Antibody Fv mutations at a surface of topoisomerase II

The surface this antibody Fv covers on topoisomerase II from Gammaproteobacteria is built from two short helical stretches, with loops and strands beside them. One helix offers tyrosines and a leucine, while the other mixes polar side chains with nonpolar ones. All structures and changes in binding described here come from computation, not from experiment.

Target sequence: MAQCLIFDLNITADQYLRHYQGQVNQVVCSTRDGRRIRFPSSVLQRFVTHDGVMGTFAISFDDNHKLTDIKRMA

Starting design: VH: QVQLVQSGAEVKKPGASVKVSCKAFGYTFTDYEIHWVRQAPGQGLEWVGWINPRIGITKYAQKFQGRVTMTRDTSISTAYMELSRLRSDDTAVYYCARLETMRPGLTLSVWGQGTMVTVSS VL: DIQMTQSPSSVSASVGDRVTIACRASQDIDDDLNWYQQRPGKAPQLLIYAADYLESGVPSRFSGSGSGTDFTLTINSLQPEDFATYYCQQYRSTPYTFGGGTKLEIK

A model of the two together, with the target as the first chain:
Amino acid sequence: MAQCLIFDLNITADQYLRHYQGQVNQVVCSTRDGRRIRFPSSVLQRFVTHDGVMGTFAISFDDNHKLTDIKRMA
Amino acid sequence: QVQLVQSGAEVKKPGASVKVSCKAFGYTFTDYEIHWVRQAPGQGLEWVGWINPRIGITKYAQKFQGRVTMTRDTSISTAYMELSRLRSDDTAVYYCARLETMRPGLTLSVWGQGTMVTVSS
Amino acid sequence: DIQMTQSPSSVSASVGDRVTIACRASQDIDDDLNWYQQRPGKAPQLLIYAADYLESGVPSRFSGSGSGTDFTLTINSLQPEDFATYYCQQYRSTPYTFGGGTKLEIK
Repeated sequence: MAQCLIFDLNITADQYLRHYQGQVNQVVCSTRDGRRIRFPSSVLQRFVTHDGVMGTFAISFDDNHKLTDIKRMA
Repeated sequence: QVQLVQSGAEVKKPGASVKVSCKAFGYTFTDYEIHWVRQAPGQGLEWVGWINPRIGITKYAQKFQGRVTMTRDTSISTAYMELSRLRSDDTAVYYCARLETMRPGLTLSVWGQGTMVTVSS
Repeated sequence: DIQMTQSPSSVSASVGDRVTIACRASQDIDDDLNWYQQRPGKAPQLLIYAADYLESGVPSRFSGSGSGTDFTLTINSLQPEDFATYYCQQYRSTPYTFGGGTKLEIK
């Protein structure tokens, strides 16, 4: 069954830049219901600003636990 | 129609620079990374680097660090790759490609037609 | 950097044959692997992503398998349009390296 999980991001511009300079490009964070999620940082491309990545997001996974969508909620 | 259209072929002498353009159509340019891949005649594909068009952040393969500069102009939805201090072994077709992310995995699913850059003495 | 080794470098086959192309990563890349097809004079086209997901519009005779370090592209019942060069690509970490390619030629 596909899952949709809600999470918050508060990534500053400096943190975002340092992440891109690394070899492994994964974001690991916690959902509001306490689960750990991991996804490629390239997924954040459409949400990034010069202030970083801030807000509440919904992430969807397929039955193989592969990301299929991410949306900004607020 | 989603499309990437590149500038025309270039012939250069060793030591010169080349700047290839990649104009995006049919989508929001700043929503997707642009990756650059080259292919020497009769050879395989080689990843050069990428640019985040929204904020201009770039990452380059180490072998090109210091010689390549990737930029963009968001007002005309165009990405650029400039390669300096050209050598004969930089002769290749240079492709731009859009990274797709809202699916399982990260994929280069939309490619430009390629730009032949020939470096000869 | 993660190196991708393809084998064979070329293969001759007939229409209707089954062909298997291998790709090996120098370290564990989970299933972060794509396959591309390239016809002469054309840009590469995506075939398979995440090791075994078929791109839209790609015929079902193409399939991918594997995880970790060993991956396989299989073409069942070759068609004339399948004679091209095939590349694997990892996207686990930058640089997003490609295999050396496998040229599929008509026998």

HC and LC mark the antibody's heavy and light chains, each numbered sequentially, and residues without either label belong to the target.

In the starting model, HC CDR2 lies across Tyr16, Leu17, Tyr20 and the loop from Val48 to His50. HC CDR1 meets Tyr20, Ser42, Gln45 and Arg46, and HC CDR3 reaches from Pro40 to the strand around Asp69. LC Asp31 forms a salt bridge with Lys66, and LC Tyr53 hydrogen-bonds to Asp62 and Asn64. Each mutant is made from and compared with the working design, the best so far, which at first is the starting design.

Changing HC arginine 54 to asparagine is predicted to weaken binding. The arginine rests against Arg46 and Val48 and hydrogen-bonds to the backbone of both. Asparagine keeps only the bond to Val48, probably because it is too short to span the two residues.

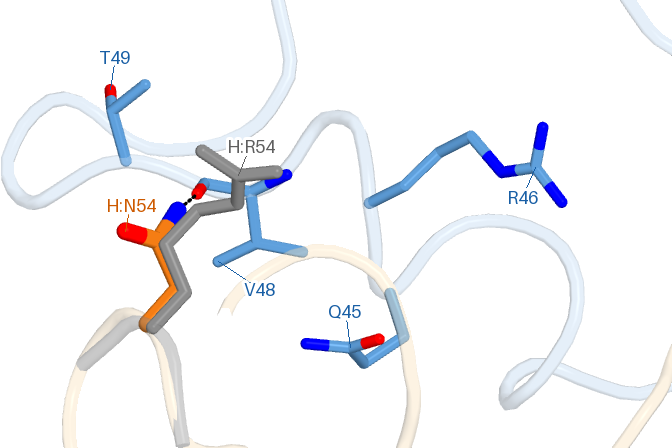
HC arginine 54 to asparagine, with the old side chain in gray, the new one in orange, and target Gln45, Arg46, Val48 and Thr49 in blue. Dashes in these pictures mark polar contacts in a single prediction; the discussion ignores those that don't recur across predictions.

The mutant with HC leucine 106 changed to methionine ranks far lower. This CDR3 leucine sits against Pro40 and Ser42, whereas the mutant cannot be placed reliably on the target. Methionine is also nonpolar, so leucine's branched shape may matter as well as its hydrophobicity.

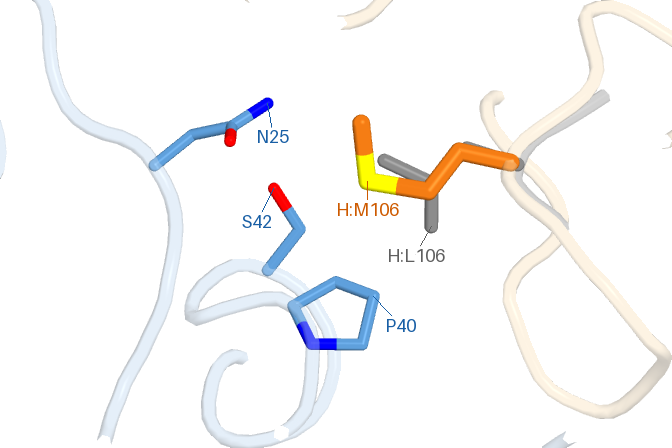
HC leucine 106 to methionine, beside target Asn25, Pro40 and Ser42.

Mutating HC isoleucine 55 to glutamine is predicted to diminish binding greatly. The isoleucine, in CDR2, nestles among Tyr16, Val48, Thr49 and His50. The mutant's binding position is uncertain, but a flexible polar amide is plausibly a poor substitute against these rings and methyl groups.

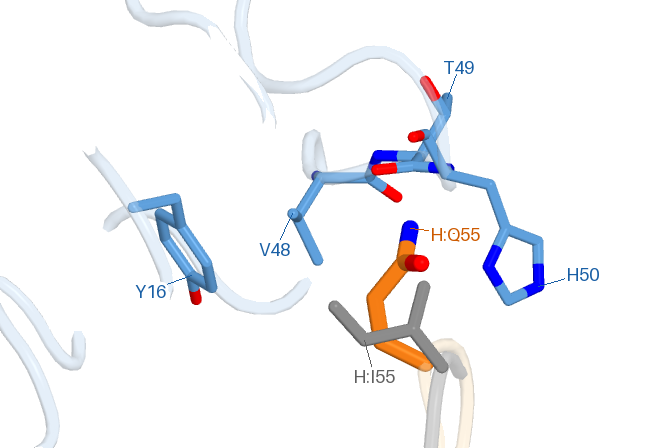
HC isoleucine 55 to glutamine, overlaid on the working design's pose with target Tyr16, Val48, Thr49 and His50.

With HC leucine 106 changed to tyrosine, the Fv is predicted to bind much more weakly. No dependable model of the complex emerges. The space that leucine occupies beside Pro40 and Ser42 may not accept a large, flat ring.

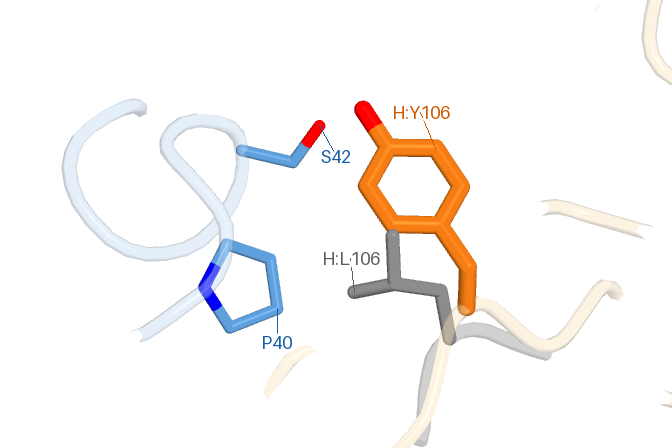
HC leucine 106 to tyrosine, overlaid on the working design's pose with target Pro40 and Ser42.

The mutation of HC isoleucine 55 to asparagine ranks lower. Asparagine is near isoleucine in size but offers little nonpolar surface to Tyr16 and Val48. That is a likely cause, although the new contacts cannot be assigned with confidence.

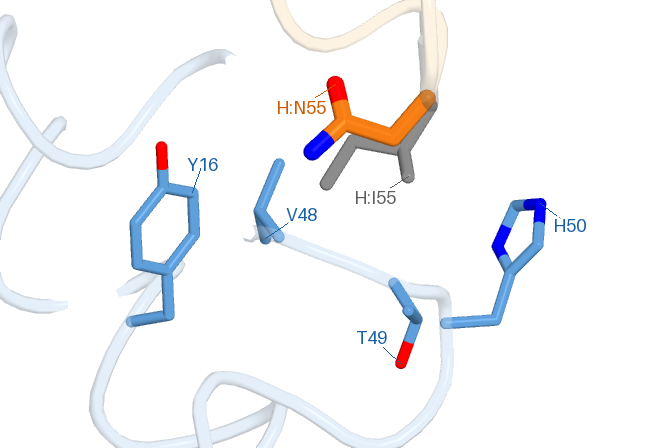
HC isoleucine 55 to asparagine, superimposed on the working design's pose with target Tyr16, Val48, Thr49 and His50.

Changing HC proline 53 to histidine gives a mutant predicted to bind far worse. The proline, in CDR2, only grazes Gln45, so losing that contact explains little, and the mutant has no well-defined placement. A polar aromatic ring may disturb the loop, whose neighbors HC Asn52 and HC Arg54 both hydrogen-bond to the target.

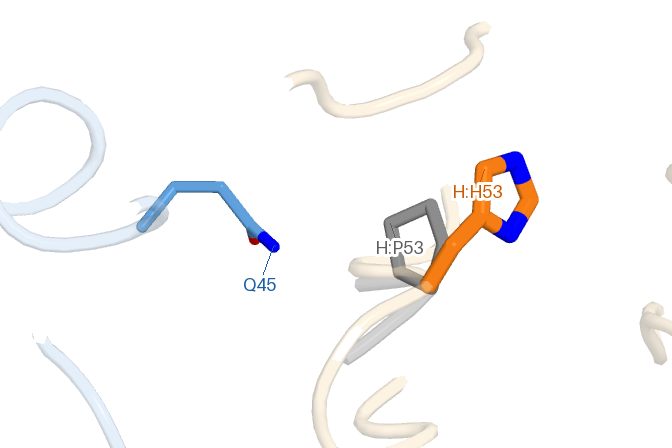
HC proline 53 to histidine, overlaid on the working design's pose with target Gln45.

Mutating HC leucine 106 to aspartate is predicted to weaken binding sharply. Leucine's contacts with Pro40 and Ser42 give way to an uncertain complex. A carboxylate is costly to remove from water, and a proline ring would presumably offer it little in return.

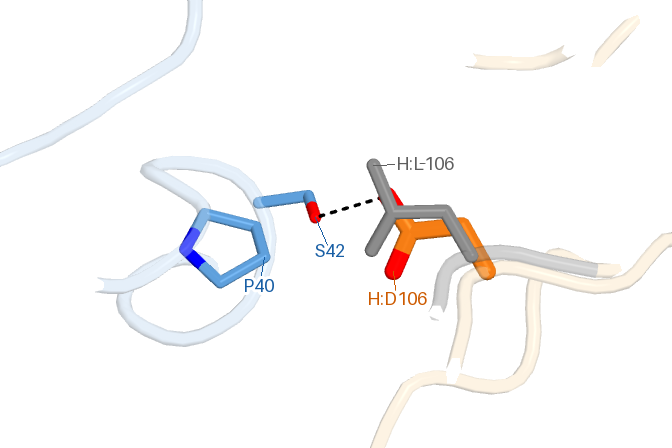
HC leucine 106 to aspartate, near target Pro40 and Ser42.

When HC leucine 99 is changed to threonine, the design ranks far lower. This leucine, at the start of CDR3, just brushes Ser42, and the mutant's position on the target is unresolved. So faint a contact suggests an indirect role, perhaps in supporting the loop.

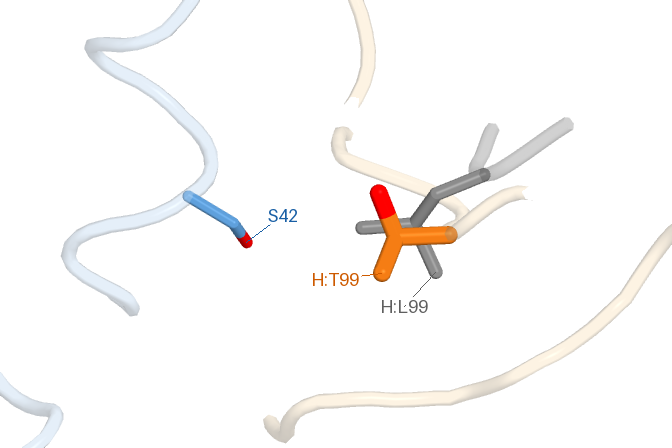
HC leucine 99 to threonine, with target Ser42.

The mutation of HC leucine 99 to asparagine is predicted to diminish binding severely. The model is too uncertain to show what replaces the light contact with Ser42. Asparagine branches at the same carbon as leucine, so a similar outline is apparently not enough in a smaller, polar side chain.

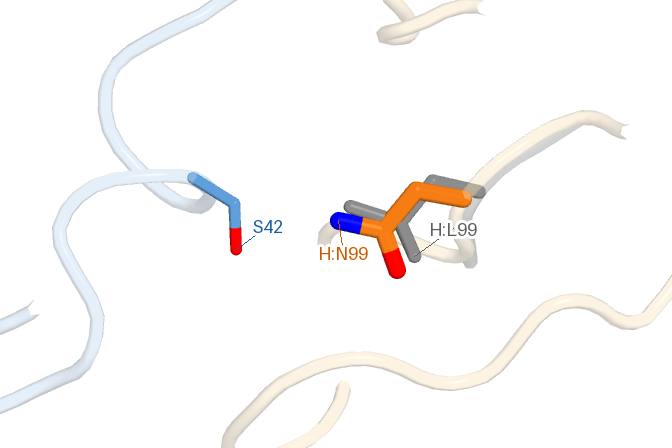
HC leucine 99 to asparagine, with target Ser42.

With HC isoleucine 55 changed to threonine, the antibody is predicted to bind much worse. Threonine keeps the branch next to the backbone, but it is shorter and carries a hydroxyl. No trustworthy pose results, which fits the idea that Tyr16 and the Val48 to His50 loop need a fuller nonpolar partner.

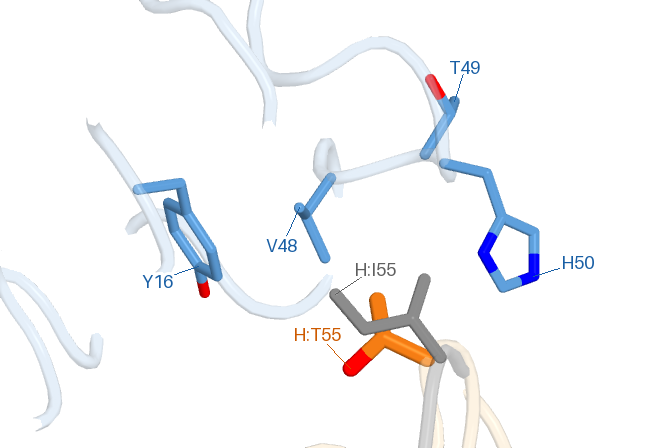
HC isoleucine 55 to threonine, superimposed on the working design's pose with target Tyr16, Val48, Thr49 and His50.

Changing HC tryptophan 50 to valine is predicted to strengthen binding. Both side chains touch Tyr20 from the start of CDR2, but the contacts around them shift. HC Glu33 now presses against Tyr20, HC Asn52 gains a backbone hydrogen bond with it, and HC Lys59 meets Gln21, while HC Arg54 loses its bond to the Val48 backbone. The smaller residue may let the Tyr20 helix settle closer to the antibody. This mutant replaces the starting sequence as the working design.

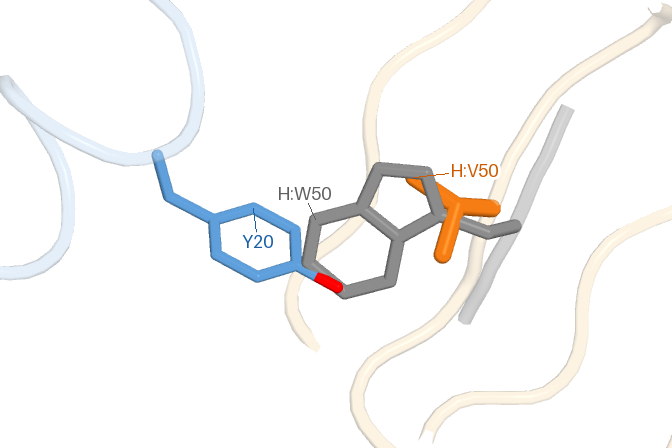
HC tryptophan 50 to valine, next to target Tyr20.

The mutant with HC leucine 99 changed to valine is predicted to bind far more weakly. It cannot be positioned with confidence, and leucine's glancing contact with Ser42 does not account for the drop. Valine is nonpolar, but like threonine and asparagine it is smaller than leucine, so lost volume may be the common cause.

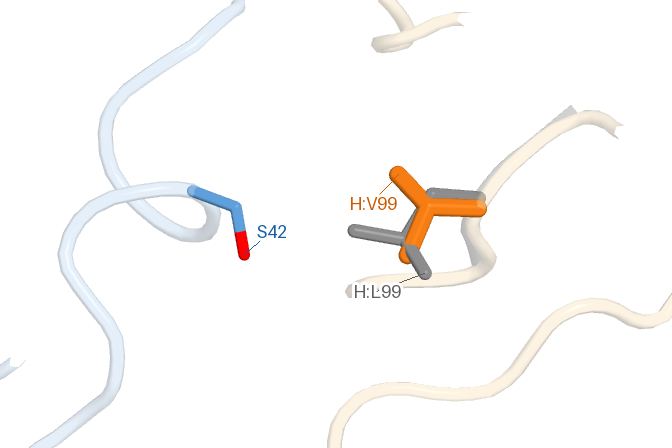
HC leucine 99 to valine, with target Ser42.

Mutating HC methionine 102 to aspartate leaves predicted binding about the same. The CDR3 methionine lies against Arg46, Asp69 and Ile70, whereas aspartate only skims Thr68. Elsewhere, HC Lys59 gains contact with Tyr20. Either the methionine's contacts contribute little or the new one offsets their loss. The working design keeps methionine.

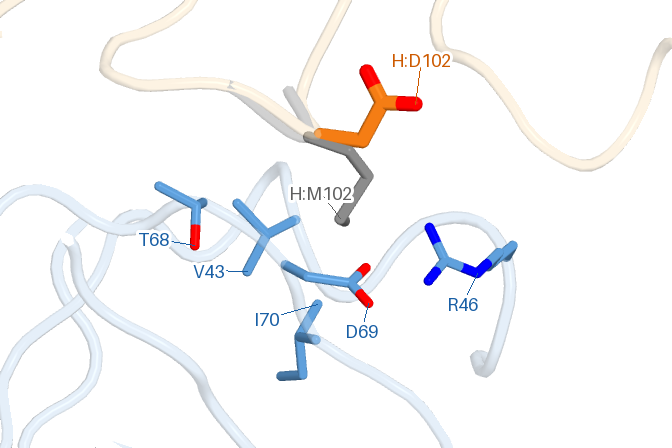
HC methionine 102 to aspartate, among target Val43, Arg46, Thr68, Asp69 and Ile70.

The change of HC isoleucine 55 to asparagine, now made alongside HC Val50, ranks far lower. Isoleucine still sits among Tyr16, Val48, Thr49 and His50 in the working design, and without it the complex again becomes uncertain. The preference for a nonpolar side chain here seems to hold in both backgrounds.

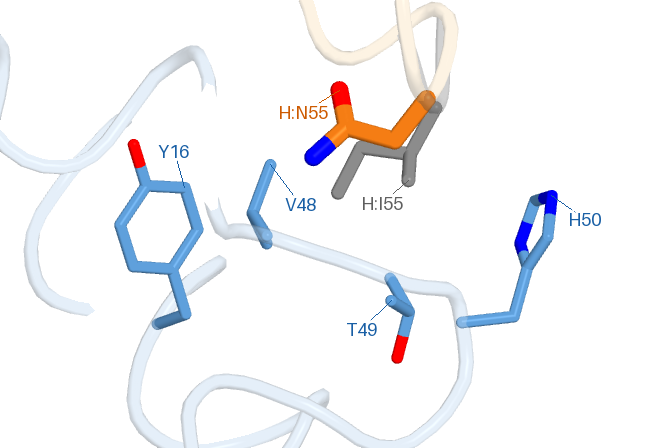
HC isoleucine 55 to asparagine, overlaid on the pose of the HC Val50 design with target Tyr16, Val48, Thr49 and His50.

With HC proline 53 changed to leucine, the Fv is predicted to bind much more tightly. Leucine, like proline, makes only marginal contact with Gln45, so its own contacts do not explain the gain. Next door, HC Asn52 recovers a hydrogen bond to Tyr16 seen in the starting model and gives up its packing against Gln45. Leucine may let CDR2 adjust in a way that neither rigid proline nor the polar ring of histidine allows. The mutation is kept.

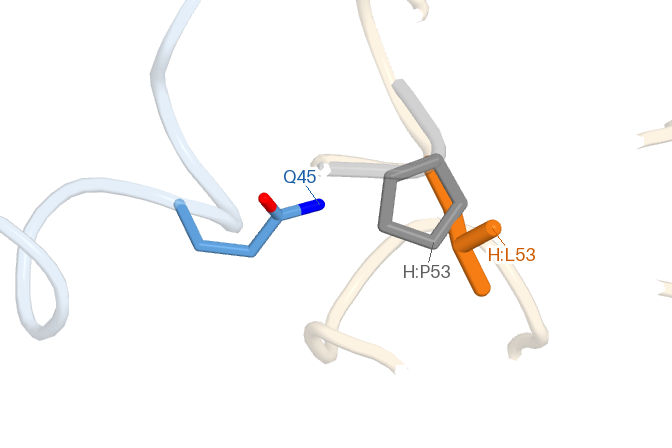
HC proline 53 to leucine, beside target Gln45.

The best design overall combines HC tryptophan 50 to valine with HC proline 53 to leucine. It ranks far higher than the starting design, and its interface is modelled with confidence.

Final design: VH: QVQLVQSGAEVKKPGASVKVSCKAFGYTFTDYEIHWVRQAPGQGLEWVGVINLRIGITKYAQKFQGRVTMTRDTSISTAYMELSRLRSDDTAVYYCARLETMRPGLTLSVWGQGTMVTVSS VL: DIQMTQSPSSVSASVGDRVTIACRASQDIDDDLNWYQQRPGKAPQLLIYAADYLESGVPSRFSGSGSGTDFTLTINSLQPEDFATYYCQQYRSTPYTFGGGTKLEIK

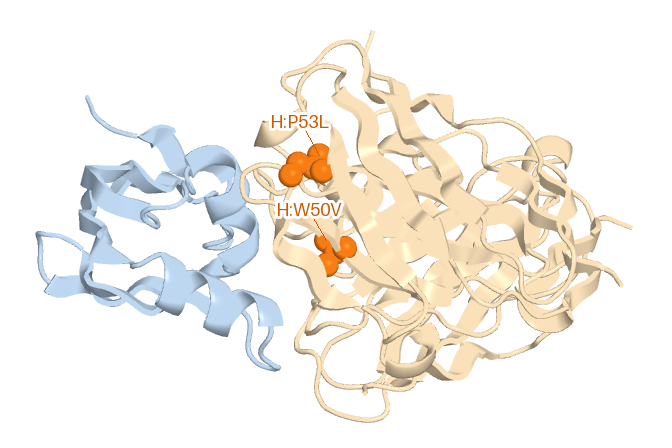
The whole final complex, with the target in pale blue, the antibody in pale orange, and the changed side chains HC Val50 and HC Leu53 as orange spheres.

The predictions favor a binder that covers Tyr16, Tyr20 and the Val48 loop with aliphatic side chains from HC CDR2. They prefer isoleucine at HC 55, valine over tryptophan at HC 50, and leucine at HC 53, which is tested only alongside that valine. HC 54 does better with a long arginine that reaches the target backbone around Arg46. In CDR3, leucine is favored both at HC 106, against Pro40, and at HC 99, despite its minimal contact, while HC 102 accepts either methionine or aspartate. Polar contacts from HC Glu33, HC Asn52, LC Asp31 and LC Tyr53 appear in both the starting and final models, though no mutant tests them.

The predictions disfavor polar residues at HC 55, histidine at HC 53, asparagine at HC 54, smaller side chains at HC 99, and methionine, tyrosine or aspartate at HC 106.